# Fitting a minibinder to a PTS EIIB domain

A phenylalanine sits on one helix of our target, offering its flat, oily ring to a partner. The target is a PTS EIIB type-2 domain-containing protein from Bacillota, and the partner is a helical minibinder of 80 residues. Every structure and outcome here comes from a model, so treat the effects as plausible predictions that no experiment has checked.

Target sequence: MFTMYAVCASGIGTSLFSRKLIQDAVRELGYDTSDIRVSCIGVQEAIGTNTDVFVTGSTIAKNIPDMPGVEKVIVVNMINDLVGMKKALEPVLEKAEMAGKVKKL

Starting binder: SNALNELIRVAQEKEGYLTEDNIDKMSKVMYAINDEPTPEEFVRELVRILKAADSPEAVQAAVDEIYREFQAYKRARANQ

That ring is the target's Phe17. At the start, the binder covers it with Ile8 and Ala11 from helix 1 and Met26 and Met30 from helix 2. Nearby on the target lie Ile12, Gly13, Thr14, Leu16 and Lys20, along with a loop carrying Ile79, Asn80 and Asp81.

A script picks the swaps. Each variant is built on, and compared with, the best design so far, which we call the current lead.

## Threonine in place of Ile33

Threonine in place of the binder's Ile33 is predicted to weaken binding severely. The model cannot place the variant with confidence, although the isoleucine only grazes the target's Asn80. So light a contact does not explain the loss; perhaps Ile33 supports the binder's own fold.

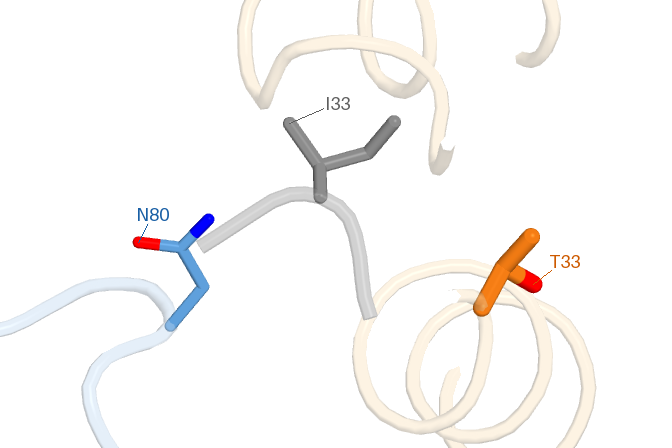
Threonine (orange) in place of Ile33 (gray) beside the target's Asn80 (blue), with the variant overlaid on the earlier pose. These views use one predicted model apiece and draw its polar contacts as dashes; the description keeps to bonds found in a majority of the models.

## Methionine in place of Gln12

With methionine in place of the binder's Gln12, predicted binding is greatly reduced. Glutamine rests against the target's Ile12 and Gly13, while the methionine variant has no reliable pose. A greasier side chain is apparently not enough to suit this spot.

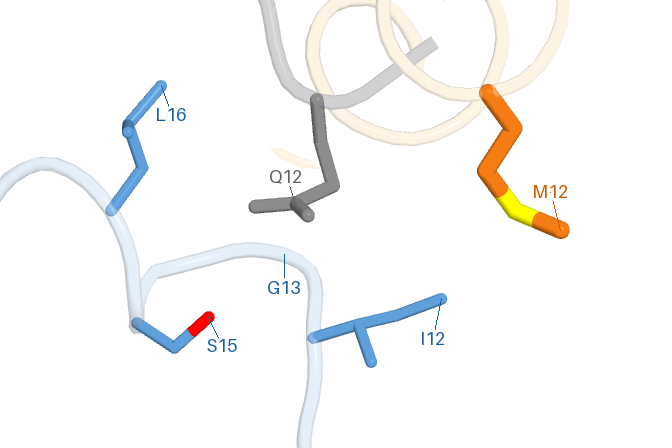
Methionine in place of Gln12, overlaid on the earlier pose near the target's Ile12, Gly13, Ser15 and Leu16.

## Methionine in place of Ile8

Methionine in place of the binder's Ile8 leaves predicted binding essentially unchanged. Isoleucine touches the target's Gly13, Thr14, Phe17 and Ile79, and methionine keeps all but Gly13. The binder's Gln12 also leaves the target's Ile12. The patch seems to accept a flexible hydrophobic chain, but the starting design remains the current lead.

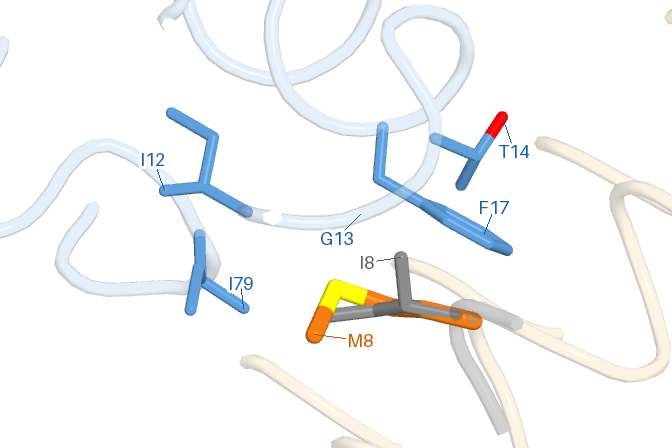
Methionine in place of Ile8 among the target's Ile12, Gly13, Thr14, Phe17 and Ile79.

## Valine in place of Ile8

Valine in place of the binder's Ile8 is expected to enhance affinity. It too gives up the target's Gly13 while holding Thr14, Phe17 and Ile79, so the contacts alone do not explain the gain. Valine is a carbon smaller than isoleucine and may fit the space more easily. This variant becomes the current lead.

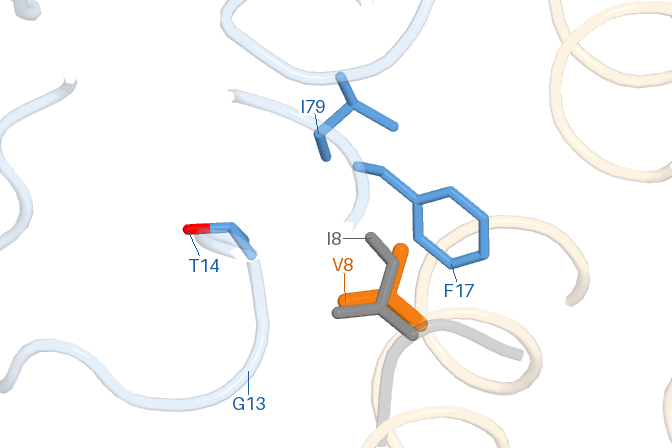
Valine in place of Ile8 with the target's Gly13, Thr14, Phe17 and Ile79.

## Phenylalanine in place of Leu18

Phenylalanine in place of the binder's Leu18 ranks far worse. The leucine, in a loop, just brushes the target's Leu16, whereas the ring presses against Gly13, Leu16 and Phe17. Meanwhile the binder's Ala11 loses Phe17, and its Asn34 trades a hydrogen bond to the target's Asp81 for one to the Asn80 backbone. The ring may win its contacts by displacing others.

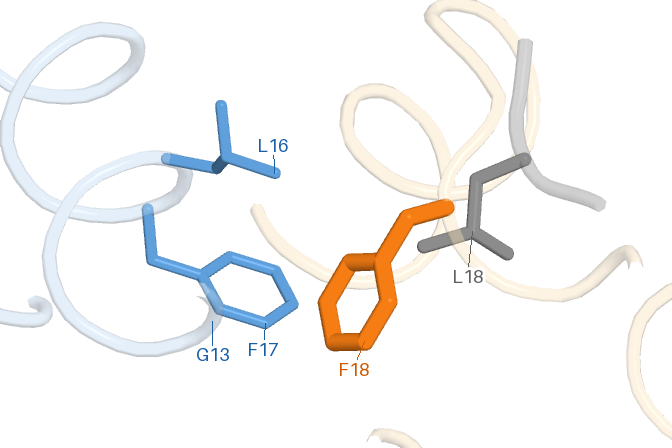
Phenylalanine in place of Leu18 near the target's Gly13, Leu16 and Phe17.

## Histidine in place of Leu4

Histidine in place of the binder's Leu4 is predicted to impair binding sharply. Leucine lies against the target's Ile79; histidine loses that contact and only skims Asn80. A rigid, polar ring is probably a poor substitute for an aliphatic chain here.

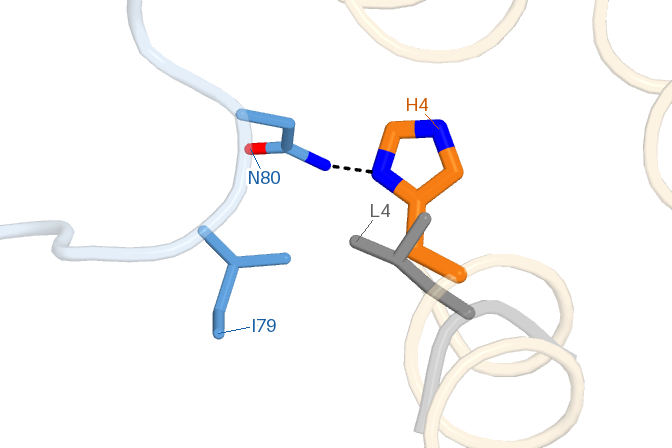
Histidine in place of Leu4 beside the target's Ile79 and Asn80.

## Histidine in place of Met30

Putting histidine in place of the binder's Met30 is expected to reduce affinity drastically. Methionine leans on the target's Phe17 and makes a backbone hydrogen bond with Asn80, but with histidine no trustworthy pose emerges. This central position likely needs something pliable and nonpolar.

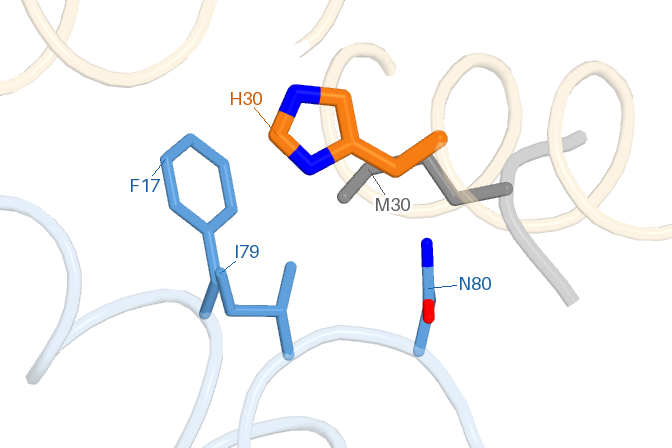
Histidine in place of Met30 with the target's Phe17, Ile79 and Asn80.

## Isoleucine in place of Val8, leucine in place of Ala11, proline in place of Asp35

A binder with isoleucine in place of Val8, leucine in place of Ala11 and proline in place of Asp35 ranks worse. Position 8 keeps the target's Ile79 but loses Thr14 and Phe17, while Leu11 touches Phe17 as alanine did. Proline removes a negative charge near the target's Asp81, yet the binder's Asn34 loses its hold on that residue. Isoleucine alone has already ranked below valine; the effects of the other swaps cannot be separated.

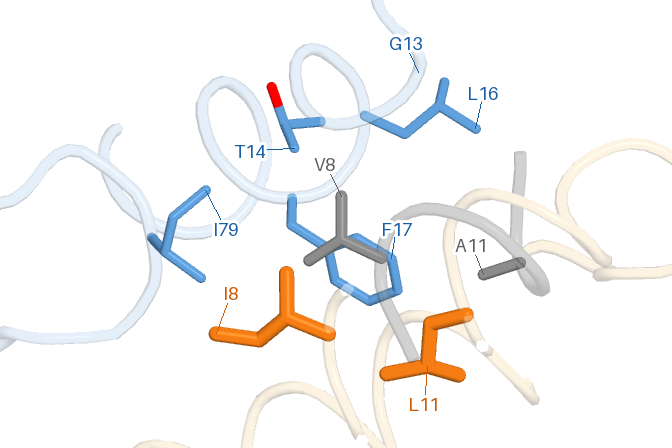
Isoleucine in place of Val8 and leucine in place of Ala11 near the target's Thr14, Phe17 and Ile79.

## Arginine in place of Ile49

Arginine in place of the binder's Ile49 is predicted to strengthen binding. Neither residue, on helix 3, makes lasting contact with the target, so the interface offers no explanation. The effect may run through the binder's own structure. Arg49 joins the current lead.

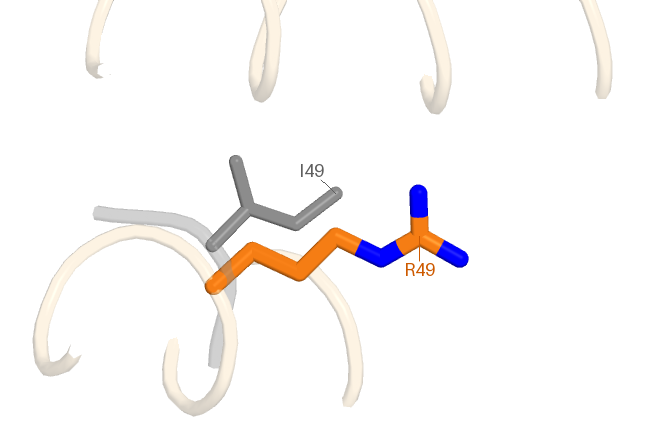
Arginine in place of Ile49, with no target residue near enough to draw.

## Tyrosine in place of Leu4, aspartate in place of Gln12, glutamate in place of Asp24

Predicted binding is much reduced when the binder has tyrosine in place of Leu4, aspartate in place of Gln12 and glutamate in place of Asp24. Tyr4 reaches the target's Ile79, where the current lead's leucine only brushes Asn80. Asp12 gives up packing against the target's Gly13 for glancing contacts with Thr14, Ser15 and Leu16, and Glu24 preserves a salt bridge to the target's Lys20. The binder's Met30 comes off Phe17, which may matter, but no single swap can be blamed.

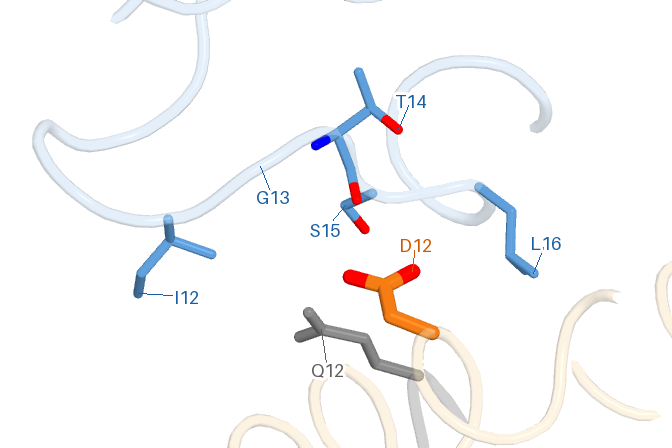
Aspartate in place of Gln12 beside the target's Ile12 through Leu16.

## Isoleucine in place of Leu4, glycine in place of Gln12, glutamate in place of Pro37

Together, isoleucine in place of Leu4, glycine in place of Gln12 and glutamate in place of Pro37 are predicted to improve binding. The binder's Ile4 settles against the target's Asn80, Gly12 only lightly meets the target's Ile12 and Gly13, and position 37 stays clear of the interface.

Elsewhere, the binder's Val8, Glu15 and Met30 gain contact with the target's Gly13, Ile12 and Ile79, respectively. Removing a side chain may let helix 1 sit closer, though the credit belongs to the group. All three swaps enter the current lead.

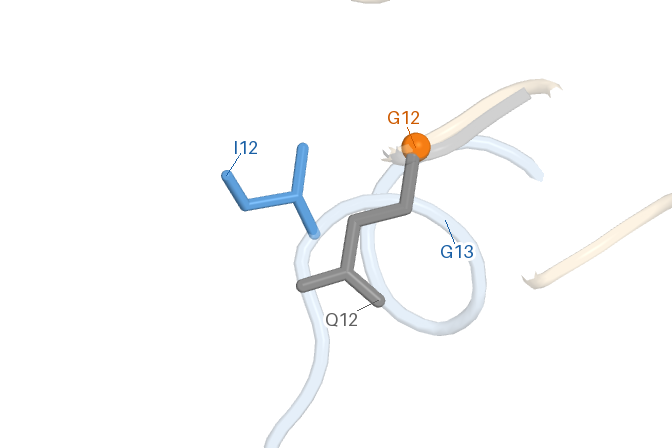
Glycine in place of Gln12 facing the target's Ile12 and Gly13.

## Phenylalanine in place of Ile4

Phenylalanine in place of the binder's Ile4 is predicted to weaken binding. Packing against the target's Asn80 fades to a graze, and the binder's Ile23 loses Phe17. Every variant with a ring at position 4 has now fallen behind, suggesting that shape matters as well as polarity.

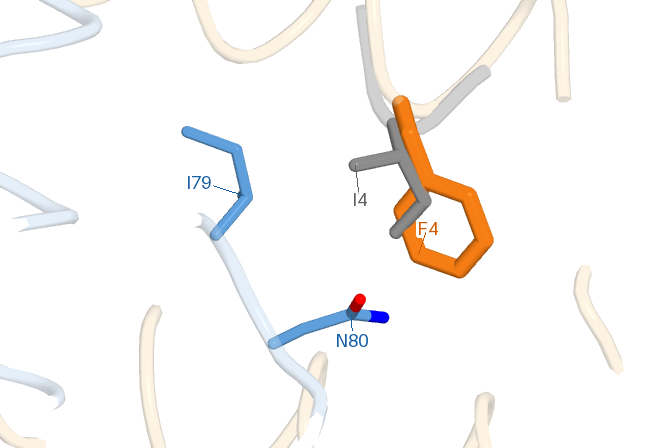
Phenylalanine in place of Ile4 near the target's Ile79 and Asn80.

## Threonine in place of Asn34

With threonine in place of the binder's Asn34, predicted binding holds about level. Asparagine touches the target's Asn80 and Asp81 and hydrogen-bonds to the latter, while threonine scarcely reaches Asn80. The bond may be worth little, or a new salt bridge from the binder's Glu20 to the target's Arg19 may compensate. The current lead keeps Asn34.

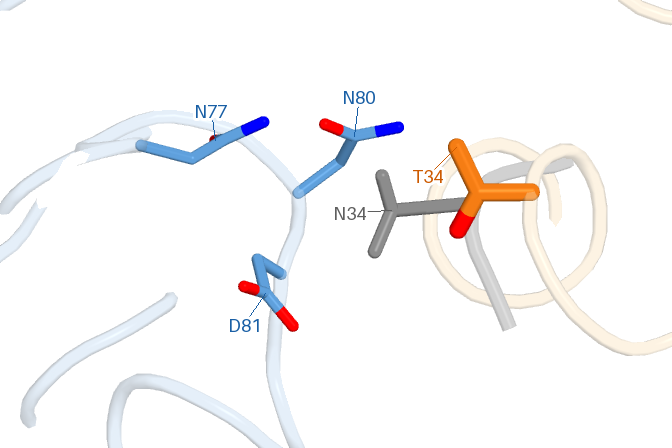
Threonine in place of Asn34 beside the target's Asn77, Asn80 and Asp81.

## Asparagine in place of Asp24

Asparagine in place of the binder's Asp24 ranks about the same. The aspartate forms a salt bridge with the target's Lys20 but also sits near the target's own Asp24, a like charge. Asparagine hydrogen-bonds to Lys20 instead, so lost attraction and relieved repulsion may cancel. The swap is not kept.

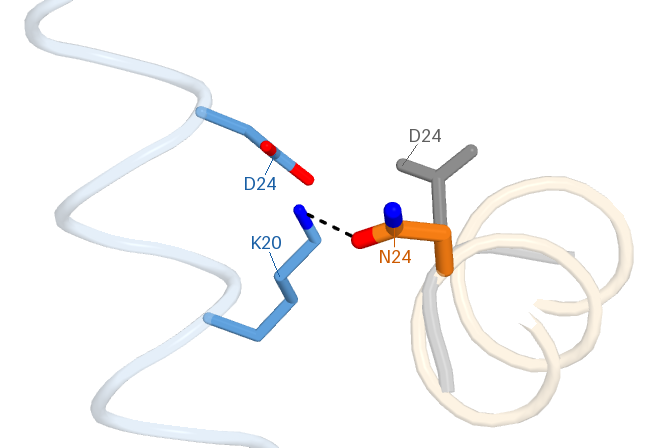
Asparagine in place of the binder's Asp24 with the target's Lys20 and Asp24.

## Glutamine in place of Gly12, tryptophan in place of Asp24, tyrosine in place of Met26

Glutamine in place of Gly12, tryptophan in place of Asp24 and tyrosine in place of Met26 are expected to reduce the binder's affinity steeply. The original residues meet the target at Ile12 and Gly13, at Lys20, and at Phe17, respectively, but the variant cannot be positioned with any certainty. Each swap adds bulk, so crowding is a plausible cause.

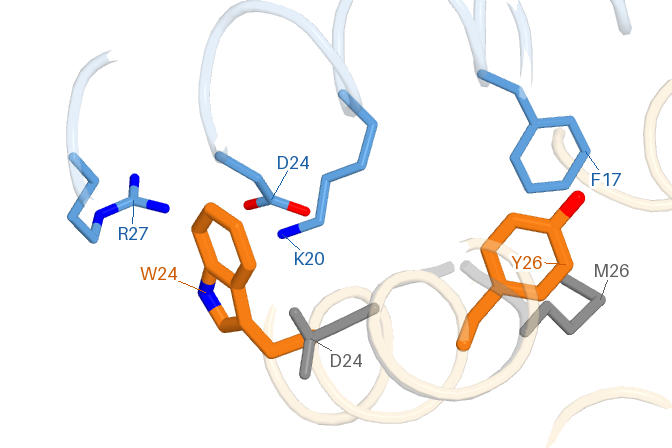
Tryptophan in place of Asp24 and tyrosine in place of Met26, overlaid on the earlier pose near the target's Phe17, Lys20, Asp24 and Arg27.

## Leucine in place of Val8, arginine in place of Glu15, asparagine in place of Ser27

The binder with leucine in place of Val8, arginine in place of Glu15 and asparagine in place of Ser27 ranks much worse. Leu8 keeps the target's Phe17 and Ile79 but loses Gly13 and Thr14, and Arg15 keeps Ile12 but loses Leu16. Asn27 sits more firmly than serine against the target's Phe17 and Lys20, adding a hydrogen bond to the Phe17 backbone.

The binder's Glu20 gains salt bridges to the target's Arg19 and Lys20, while its Ile4 and Met30 stop packing against Asn80. The new polar contacts apparently cannot repay the lost packing, whichever swap is responsible.

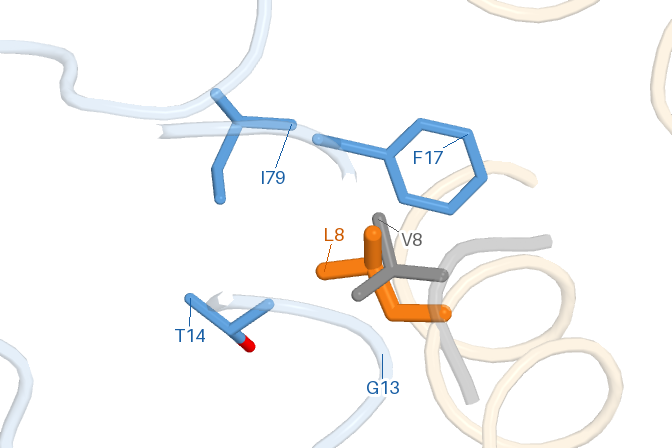
Leucine in place of Val8 with the target's Gly13, Thr14, Phe17 and Ile79.

## Leucine in place of Gly12

Leucine in place of the binder's Gly12 is predicted to impair binding. It packs against the target's Ile12 and Gly13, which glycine hardly touches, and the salt bridge from the binder's Glu20 to Arg19 appears again. However, the binder's Glu15 loses the target's Ile12, and its Ile4 loses Asn80. The side chain may prop helix 1 away from the surface.

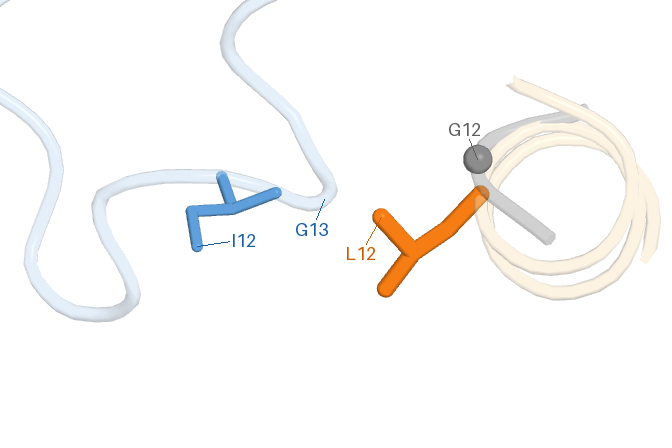
Leucine in place of Gly12 against the target's Ile12 and Gly13.

## Glutamate in place of Asp24

Predicted binding barely moves with glutamate in place of the binder's Asp24. The longer chain keeps the salt bridge to the target's Lys20 and escapes the target's Asp24, though the binder's Ile4 slips off Asn80. With no clear gain, aspartate stays.

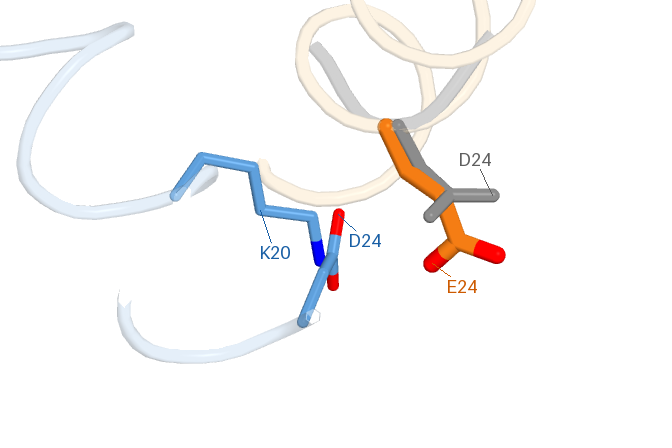
Glutamate in place of the binder's Asp24 with the target's Lys20 and Asp24.

## Glutamine in place of Asn34

Glutamine in place of the binder's Asn34 leaves predicted binding about unchanged and is not adopted. It still rests on the target's Asn80 and Asp81 but lacks asparagine's hydrogen bond to Asp81. As with threonine, that bond looks dispensable.

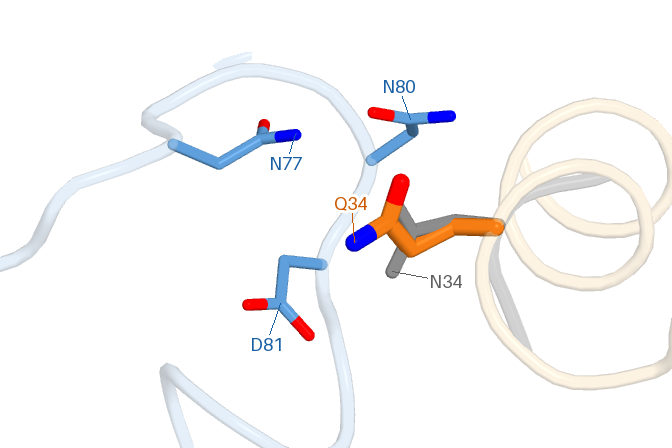
Glutamine in place of Asn34 beside the target's Asn77, Asn80 and Asp81.

## What this target wants

The best design carries Ile4, Val8, Gly12, Glu37 and Arg49. It ranks far better than the start, and its interface is predicted with confidence.

Final binder: SNAINELVRVAGEKEGYLTEDNIDKMSKVMYAINDEETPEEFVRELVRRLKAADSPEAVQAAVDEIYREFQAYKRARANQ

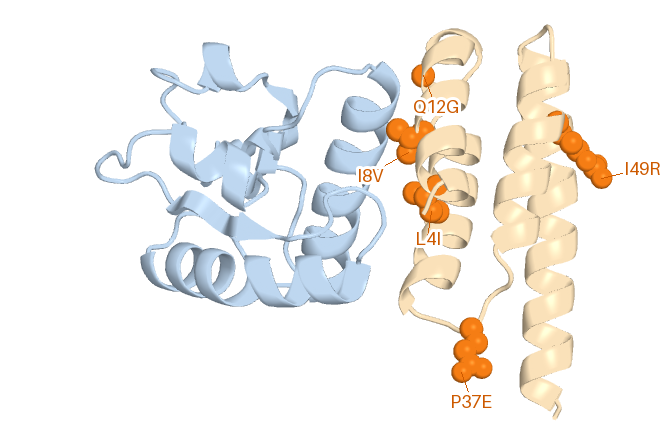
The final complex, with the target in pale blue, the binder in pale orange and the side chains changed from the start as orange spheres.

The predictions favor a nonpolar cradle around the target's Phe17, made from the binder's Val8, Ala11, Ile23, Met26 and Met30. Position 8 does best with compact valine, and flexible Met30 bridges Phe17 and the target's Ile79 and Asn80. They also favor an aliphatic residue at binder position 4 and glycine at position 12, opposite the target's Ile12 and Gly13.

Around this core, the binder's Glu15 lies against the target's Ile12 and Leu16. Its Tyr31, never varied, covers the target's Leu21, Asn80 and Leu82 and hydrogen-bonds to the target's Asp24. The polar edge is more forgiving: binder position 24 accepts aspartate, asparagine or glutamate, and position 34 accepts asparagine, threonine or glutamine. Away from the interface, the model prefers arginine at 49.

The predictions argue against rings at binder positions 4 and 18, methionine or leucine at 12, histidine at 30 and threonine at 33. On this surface, extra contacts from a larger side chain tend not to pay when its neighbors lose theirs.